The target was shikimate kinase from Clostridia, and the binder was a nanobody (VHH). All structures and binding outcomes were predicted from modeled interfaces rather than measured.

Target sequence: MKNLILIGMPGCGKSTIGKLAAMKLGIPFVDVDEYIENKYDAKVSEIFEKKGEKFFRDLESTCIKELSEKTDLVISTGGGSVLREENMINLKANGVIMFIDRSPEDIISDVDIASRPLLAQGSERIYTLYNERINLYTKYCDHHITNNSSIDTVVNTLLLQYIVKK

Starting design: QVQLQESGGGLVQPGGSLRLSCAASGRIYSNNIMSWFRQAPGKEREFVAVAFSIGGSTFYADSVQGRFTVSRDDAKNTVYLQMNSLKPEDTAVYYCAIFQTSPRRRLLEYWGQGTQVTVSS

Co-folded model of the target and the binder:
């Protein structure tokens, strides 16, 4: 069966939704940022600081290629994974891509600013990221899932699309 | 391999009730997803209801919400569809499907042959 791929903004619920979907499917959940951190024994923030964004994006693309060659995974991607078309080509080859769309307003209301450095610069950053990336998320997804209801409803809607539309 | 056998279809008047059964045989893992789909003549197969083994949650198509109830008997590897307040629009072949993950973490799907439900006066 194809992988279940979650894309979307930071704070859109990818990890929470992805873990619950994986549990209901009985398959492994993988967060790409955690996969990178475990493989290279460093936090994403440390990699960015010491090596820069290009180095991180090259590392991210390598890890996405590795994961995309597997089957029967739920994969939560970093919000910037859509910036490189090669990532989406690799993921789509053996996966169904779900865009988890949560409004900037809802993301801002729930975000613990202290725990998310990109968002620590205020709510304007969230709107800027959303405007920069919404066309990419929409372009690459197989299904557009709005996260504006209960977690169970969103997960069940996502799973129905995955089971039916592979 | 898993084999699915649906039963309980038939002819019923509008407003009536039917109960469909789907018995699974073969290797059934404890973590599975049991579901019902239907296909009317000249139309694409559509989702009706699903029952997840994990958490016991159920989910329904909007067109059947509140009228149909999916349930499972895991001791018998059987999924049921209780169909109440039936309408002519419910006329279709009803298919059982099971989705399950193998020990090698592969998601497998199996389909039954279908059972006819006809709602007509």
């Amino acid at each position: 069966m194809k992988n279940l791929i979650l894309i979307g903004m930071p704070g859109c619920g990818k990890s929470t939704i992805g873990k619950l979907a994986a549990m209901k499917l009985g398959i492994p959940f993988v967060d790409v940022d955690e996969y990178i951190e475990n493989k290279y024994d460093a936090k994403v923030s440390e990699i960015f600081e010491k090596k820069g964004e290009k180095f991180f994006r090259d590392l991210e693309s390598t890890c996405i290629k590795e994961l995309s060659e597997k089957t029967d995974l739920v994969i939560s991607t970093g919000g910037g994974s859509v910036l490189r078309e090669e990532n989406m080509i690799n993921l789509k080859a053996n996966g169904v891509i779900m865009f988890i769309d949560r409004s900037p307003e809802d993301i801002i209301s729930d975000v613990d600013i202290a725990s998310r450095p990109l968002l620590a610069q205020g709510s304007e950053r969230i709107y800027t990221l959303y405007n920069e990336r919404i066309n990419l998320y929409t372009k690459y997804c197989d299904h557009h899932i709005t996260n504006n209801s209960s977690i169970d409803t969103v997960v069940n809607t996502l799973l129905l699309q995955y089971i039916v539309k592979k | 391999q898993v084999q699915l056998q649906e039963s309980g279809g038939g002819l019923v008047q509008p407003g009536g009730s039917l109960r469909l059964s789907c018995a699974a045989s073969g290797r059934i893992y404890s973590n599975n997803i049991m579901s019902w789909f239907r296909q009317a003549p000249g139309k694409e197969r559509e989702f009706v209801a699903v029952a997840f083994s994990i958490g016991g949650s159920t989910f329904y198509a909007d067109s059947v919400q509140g009228r149909f109830t999916v349930s499972r008997d895991d001791a018998k590897n059987t999924v049921y569809l209780q169909m109440n307040s039936l309408k002519p629009e419910d006329t279709a072949v009803y298919y059982c499907a099971i989705f399950q993950t193998s020990p090698r973490r592969r998601l497998l799907e199996y389909w039954g042959q279908g059972t006819q439900v006809t709602v007509s006066s």

Numbering runs sequentially along each chain, without an antibody scheme. The starting design sat across two target patches. At the target's C-terminal helix, binder F52 and F59 lay against N156, F47 against L160, I33 and F99 against I163, and F37 against V164. Nearer the target's N-terminus, the binder's CDR2 met M23 and K24, while its CDR3 reached M1, L25, G26 and P28. Binder E109 formed a salt bridge with target K166.

## Mutant 1

T101E and L107F altered CDR3. T101 had hydrogen-bonded to the backbone of target L25 and rested on G26, and L107 had contacted target M1 and L25. The modeled complex suggested that these edits greatly loosened binding relative to the starting design. No reliable pose emerged. A charge and a bulkier ring may have fitted poorly beside the target's leucine.

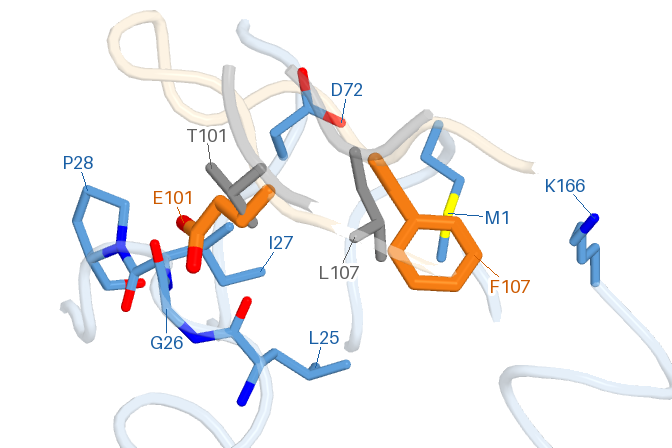
T101E and L107F are laid onto the earlier pose near target M1, L25 and G26, with old side chains gray, new ones orange and target residues blue. Dashes in these pictures mark polar contacts in a single prediction; the text counts only contacts that most of the models share.

## Mutant 2

T101E was paired with L107Q, replacing the same contacts around target L25. Modeling suggested that the binder lost affinity, and its placement was uncertain. Both new side chains were polar and may have suited this largely nonpolar patch poorly.

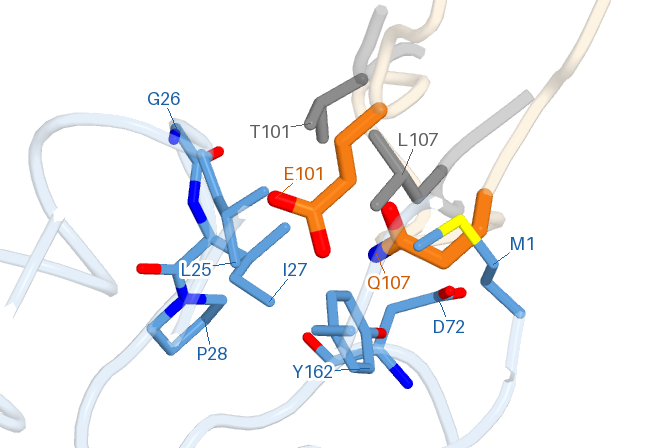
T101E and L107Q are laid onto the earlier pose near target M1, L25 and G26.

## Mutant 3

S57G removed a CDR2 hydroxyl from a residue that hydrogen-bonded to target K24, and T101F replaced the threonine bonded to target L25. The pair likely made a looser binder than the starting design. No dependable pose was found. Giving up polar anchors on neighboring target residues at once may have been costly.

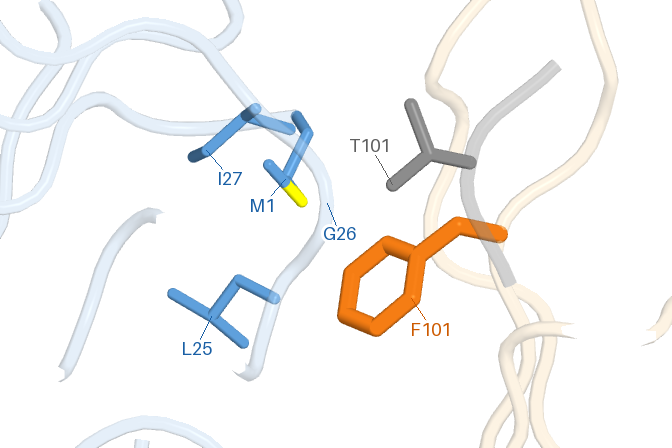
T101F is shown with target M1, L25, G26 and I27.

## Mutant 4

F99A removed the CDR3 ring that lay on target I163, and T101V exchanged the threonine's hydroxyl near target L25 for a methyl group. This mutant was likely much looser than the starting design and could not be placed confidently. Alanine probably left I163 less covered, although the edits were not separated.

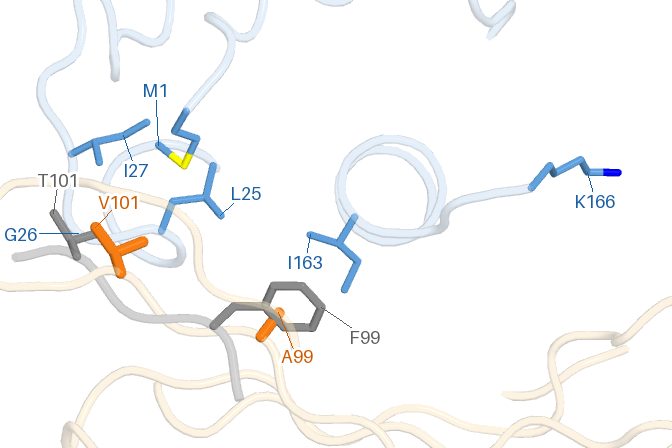
F99A and T101V are shown with target L25, G26 and I163.

## Mutant 5

S53G changed a CDR2 residue with no stable target contact, and T101F again replaced the partner of target L25 and G26. In the prediction, the mutant looked like a large step backward. Its pose was unresolved. Glycine may have made CDR2 more flexible, but the contacts did not explain the size of the loss.

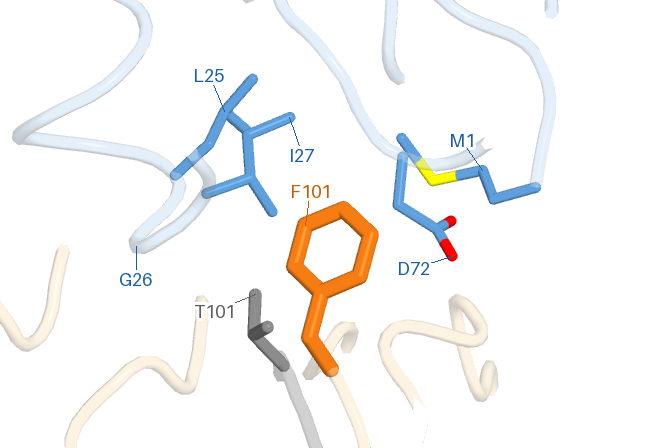
T101F is shown with target L25, G26, I27 and D72.

## Mutant 6

R105F and R106N replaced adjacent CDR3 arginines. R105 had rested on target P28, and R106 had only grazed target D72. Relative to the starting design, the edits seemed to leave predicted complex formation unaffected. F105 lay against target I27, P28 and D72, N106 brushed target M1, and binder F52 gained contact with target K24. Neither arginine appeared essential, and the edits were not carried forward.

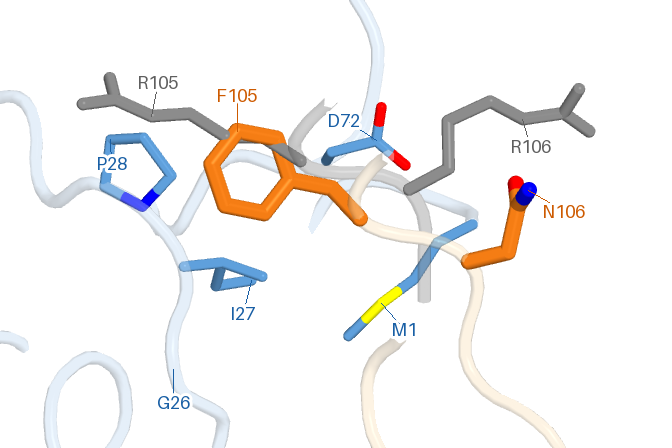
R105F and R106N are shown with target M1, I27, P28 and D72.

## Mutant 7

N31G removed a CDR1 side chain that skimmed target M23 through G26, and T101F replaced the threonine bonded to target L25. The model indicated much weaker binding than for the starting design and offered no trustworthy pose. Changing both residues facing this stretch may have left it poorly held.

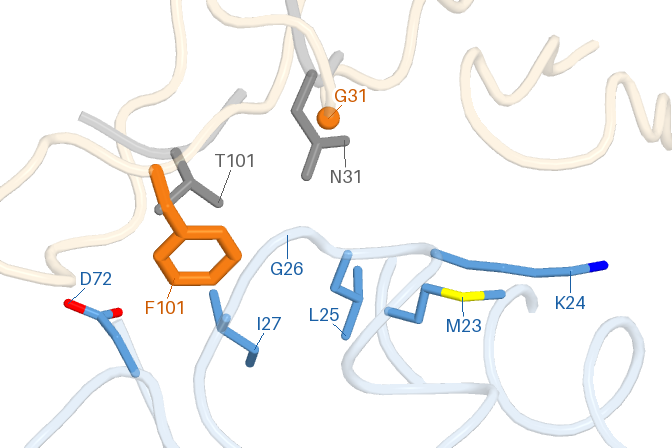
N31G and T101F are shown with target M23, K24, L25 and G26.

## Mutant 8

T58H changed a CDR2 residue in marginal contact with target N156, and L107N replaced the leucine on target M1 and L25. Modeling suggested a large loss of affinity, with no settled pose. Every mutant replacing L107 had fared worse, consistent with a preference for leucine there, though each carried a second edit.

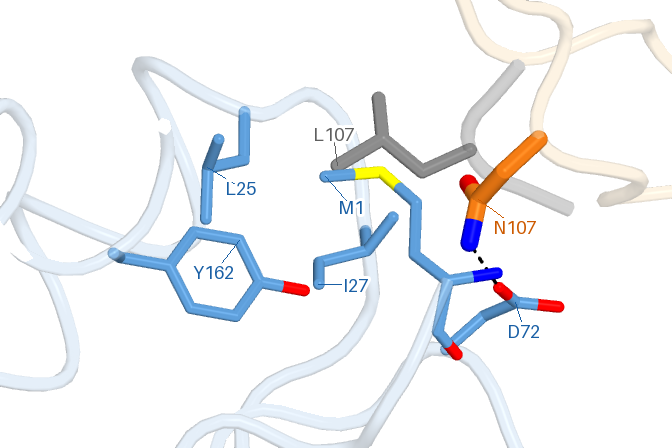
L107N is shown with target M1, L25 and Y162.

## Mutant 9

I54V shortened the CDR2 side chain on target M23 and K24, and S57G removed the serine hydrogen-bonded to K24. Together they likely made the binder tighter than the starting design, and the mutant became the best design so far.

V54 kept both contacts, and backbone hydrogen bonds now linked binder V54 and G56 to target K24. G57 made no stable contact. Binder R105 gained target D72, while binder T101 lost target G26. The smaller side chains may have let the CDR2 backbone settle against the lysine.

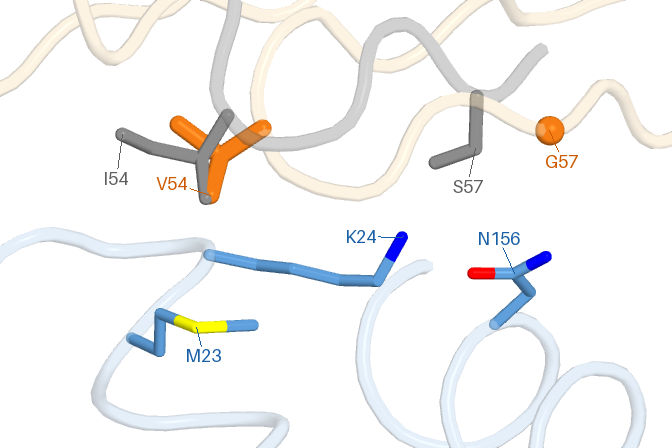
I54V and S57G are shown with target M23, K24 and N156.

## Mutant 10

F52M replaced the CDR2 ring on target N156 and L159, and R106Y replaced an arginine that now brushed target M1. The mutant was likely far looser than the best design so far, and its position was undetermined. Since position 106 had tolerated asparagine, loss of the flat, rigid F52 ring was the more plausible cause, though tyrosine's bulk could have contributed.

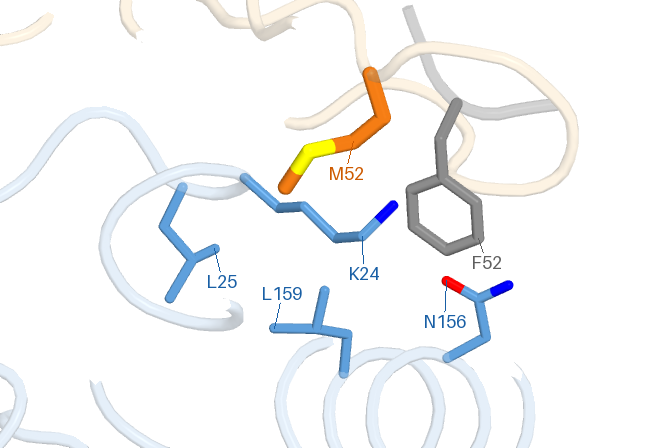
F52M is shown with target K24, N156 and L159.

## Mutant 11

G57N added a side chain at a CDR2 position with no stable contact, and T101F replaced the threonine still bonded to the backbone of target L25. The mutant looked like a large improvement in predicted binding and became the best design so far, retaining V54.

The pose shifted. N57 packed against and hydrogen-bonded to target T153 and N156, and F101 lay on target L25 and I163. Binder F47 gained target V164 and K165, and binder F52 gained target L160. Binder V54, G56 and R105 lost their contacts with target M23, K24 and P28, respectively.

Asparagine's amide can both donate and accept hydrogen bonds, which probably suited the polar end of the target helix, while phenylalanine suited its nonpolar end. T101F had appeared only in poorer mutants before, so its value may have depended on the altered CDR2 and the new pose.

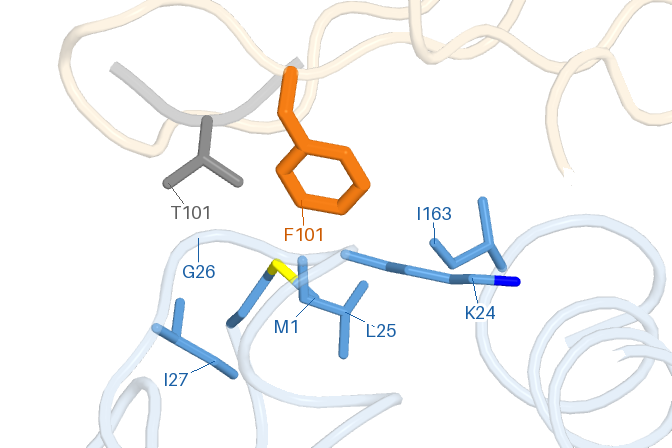
T101F is shown with target K24, L25 and I163.

## Mutant 12

F52G removed the ring covering target N156, L159 and L160, and G55I enlarged a CDR2 residue in light contact with target D152 and N156. Relative to the best design so far, the edits were predicted to strongly disfavor complex formation. No reliable pose remained. Glycine probably left a gap over the leucines, and isoleucine may have crowded the loop.

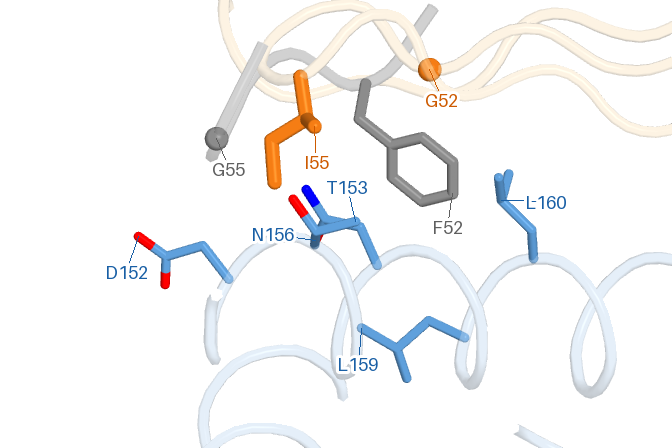
F52G and G55I are shown with target D152, N156, L159 and L160.

## Mutant 13

V50K replaced the CDR2 valine on target V164. V54L enlarged a residue that lay on target K24 and shared a backbone hydrogen bond with target N156. The modeled complex suggested much looser binding than for the best design so far, and the pose was uncertain. Burying a lysine charge against nonpolar V164 was a likely penalty.

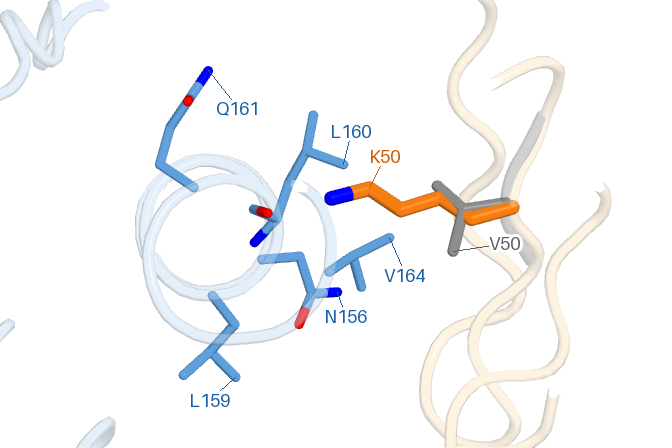
V50K is laid onto the earlier pose near target L160, Q161 and V164.

## Mutant 14

F59A removed the CDR2 ring spanning target N156, T157 and L160, and R105E reversed a CDR3 charge that now had no stable contact. Modeling suggested that the binder lost much of its affinity, and it could not be positioned with confidence. The missing ring probably mattered more, since alanine could not cover the same helix surface.

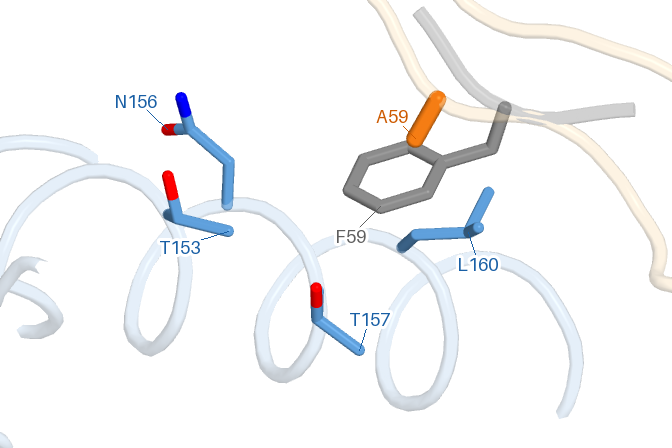
F59A is shown with target N156, T157 and L160.

## Mutant 15

I33M replaced the CDR1 isoleucine now resting on target V164, and V54N replaced the valine beside target K24 and N156. These edits likely made a far looser binder than the best design so far. No dependable pose emerged. Both removed rigid β-branched side chains, which may have helped shape the loops.

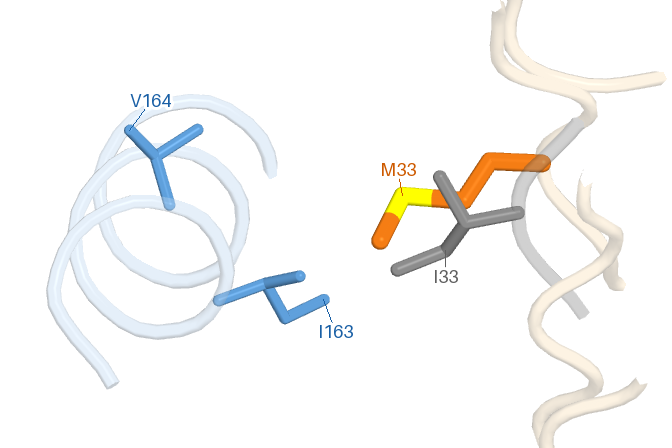
I33M is shown with target I163 and V164.

## Mutant 16

G56S changed a CDR2 glycine with no stable contact, and F101R replaced the ring on target L25 and I163. The mutant was likely much looser than the best design so far, and its pose was unresolved. Arginine probably suited that nonpolar surface poorly and may have been repelled by target K24. Serine could also have strained the loop.

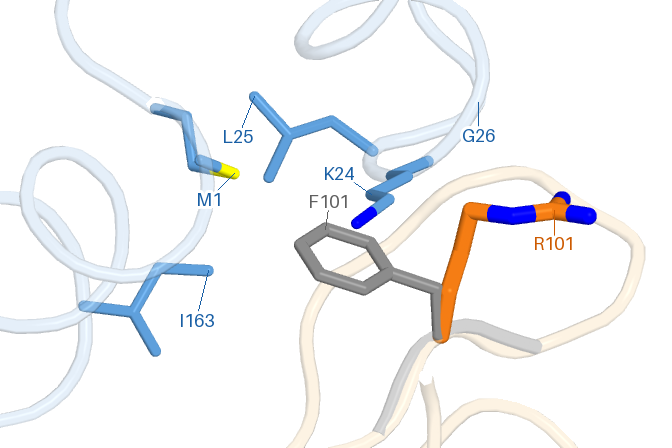
F101R is laid onto the earlier pose near target K24, L25 and I163.

## Mutant 17

N31D changed the CDR1 asparagine that now hydrogen-bonded to the backbone of target K24, and R104E reversed a CDR3 charge with no stable contact. In the prediction, the mutant looked like a large improvement over the best design so far, and both edits were kept.

D31 formed a salt bridge with target K24, E104 stayed out of steady contact, and binder F101 lost target L25. The new ion pair was the most direct explanation, but a longer-range electrostatic contribution from E104 could not be excluded.

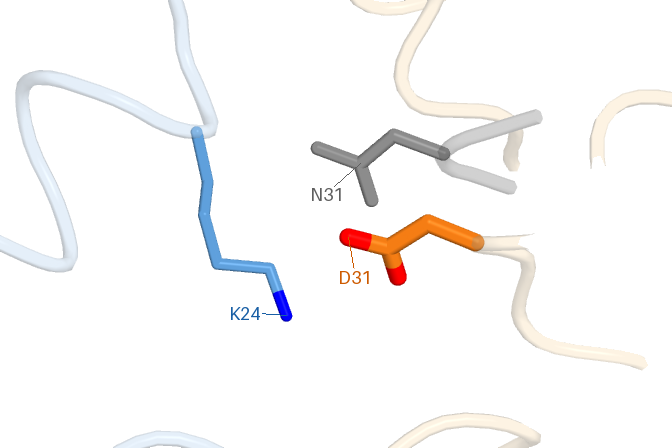
N31D is shown with target K24.

## Final design and target preferences

Mutant 17 was the best overall, carrying N31D, I54V, S57N, T101F and R104E relative to the start. Its predicted binding was far stronger than that of the starting design, and its modeled interface was confident.

Final design: QVQLQESGGGLVQPGGSLRLSCAASGRIYSDNIMSWFRQAPGKEREFVAVAFSVGGNTFYADSVQGRFTVSRDDAKNTVYLQMNSLKPEDTAVYYCAIFQFSPERRLLEYWGQGTQVTVSS

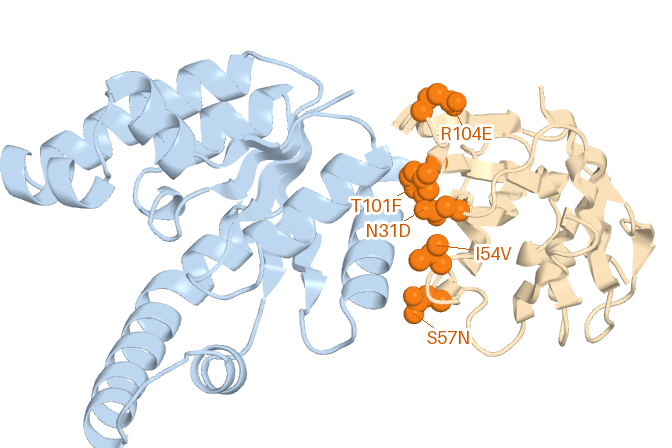
The final complex is shown with the target pale blue, the binder pale orange and side chains differing from the start as orange spheres.

The predictions favored broad nonpolar coverage of the target's C-terminal helix. Aromatic rings at binder positions 47, 52 and 59 covered target L160 and its neighbors. Binder F99, F101 and L107 met target I163, while binder I33, F37, F47, V50 and F99 surrounded target V164.

At the edges, the predictions favored matched polar groups: an amide at binder 57 for target T153 and N156, and an acid at binder 31 for target K24. A compact valine at binder 54 accompanied a backbone hydrogen bond to target N156. Binder 105 and 106 tolerated the loss of their arginines in the starting pose.

The predictions argued against removing the rings at binder 52, 59 and 99, placing charge at 50 or 101, and replacing I33, V54, L107 or the glycines at 55 and 56. Because all edits were made in pairs, these single-position preferences remained inferences.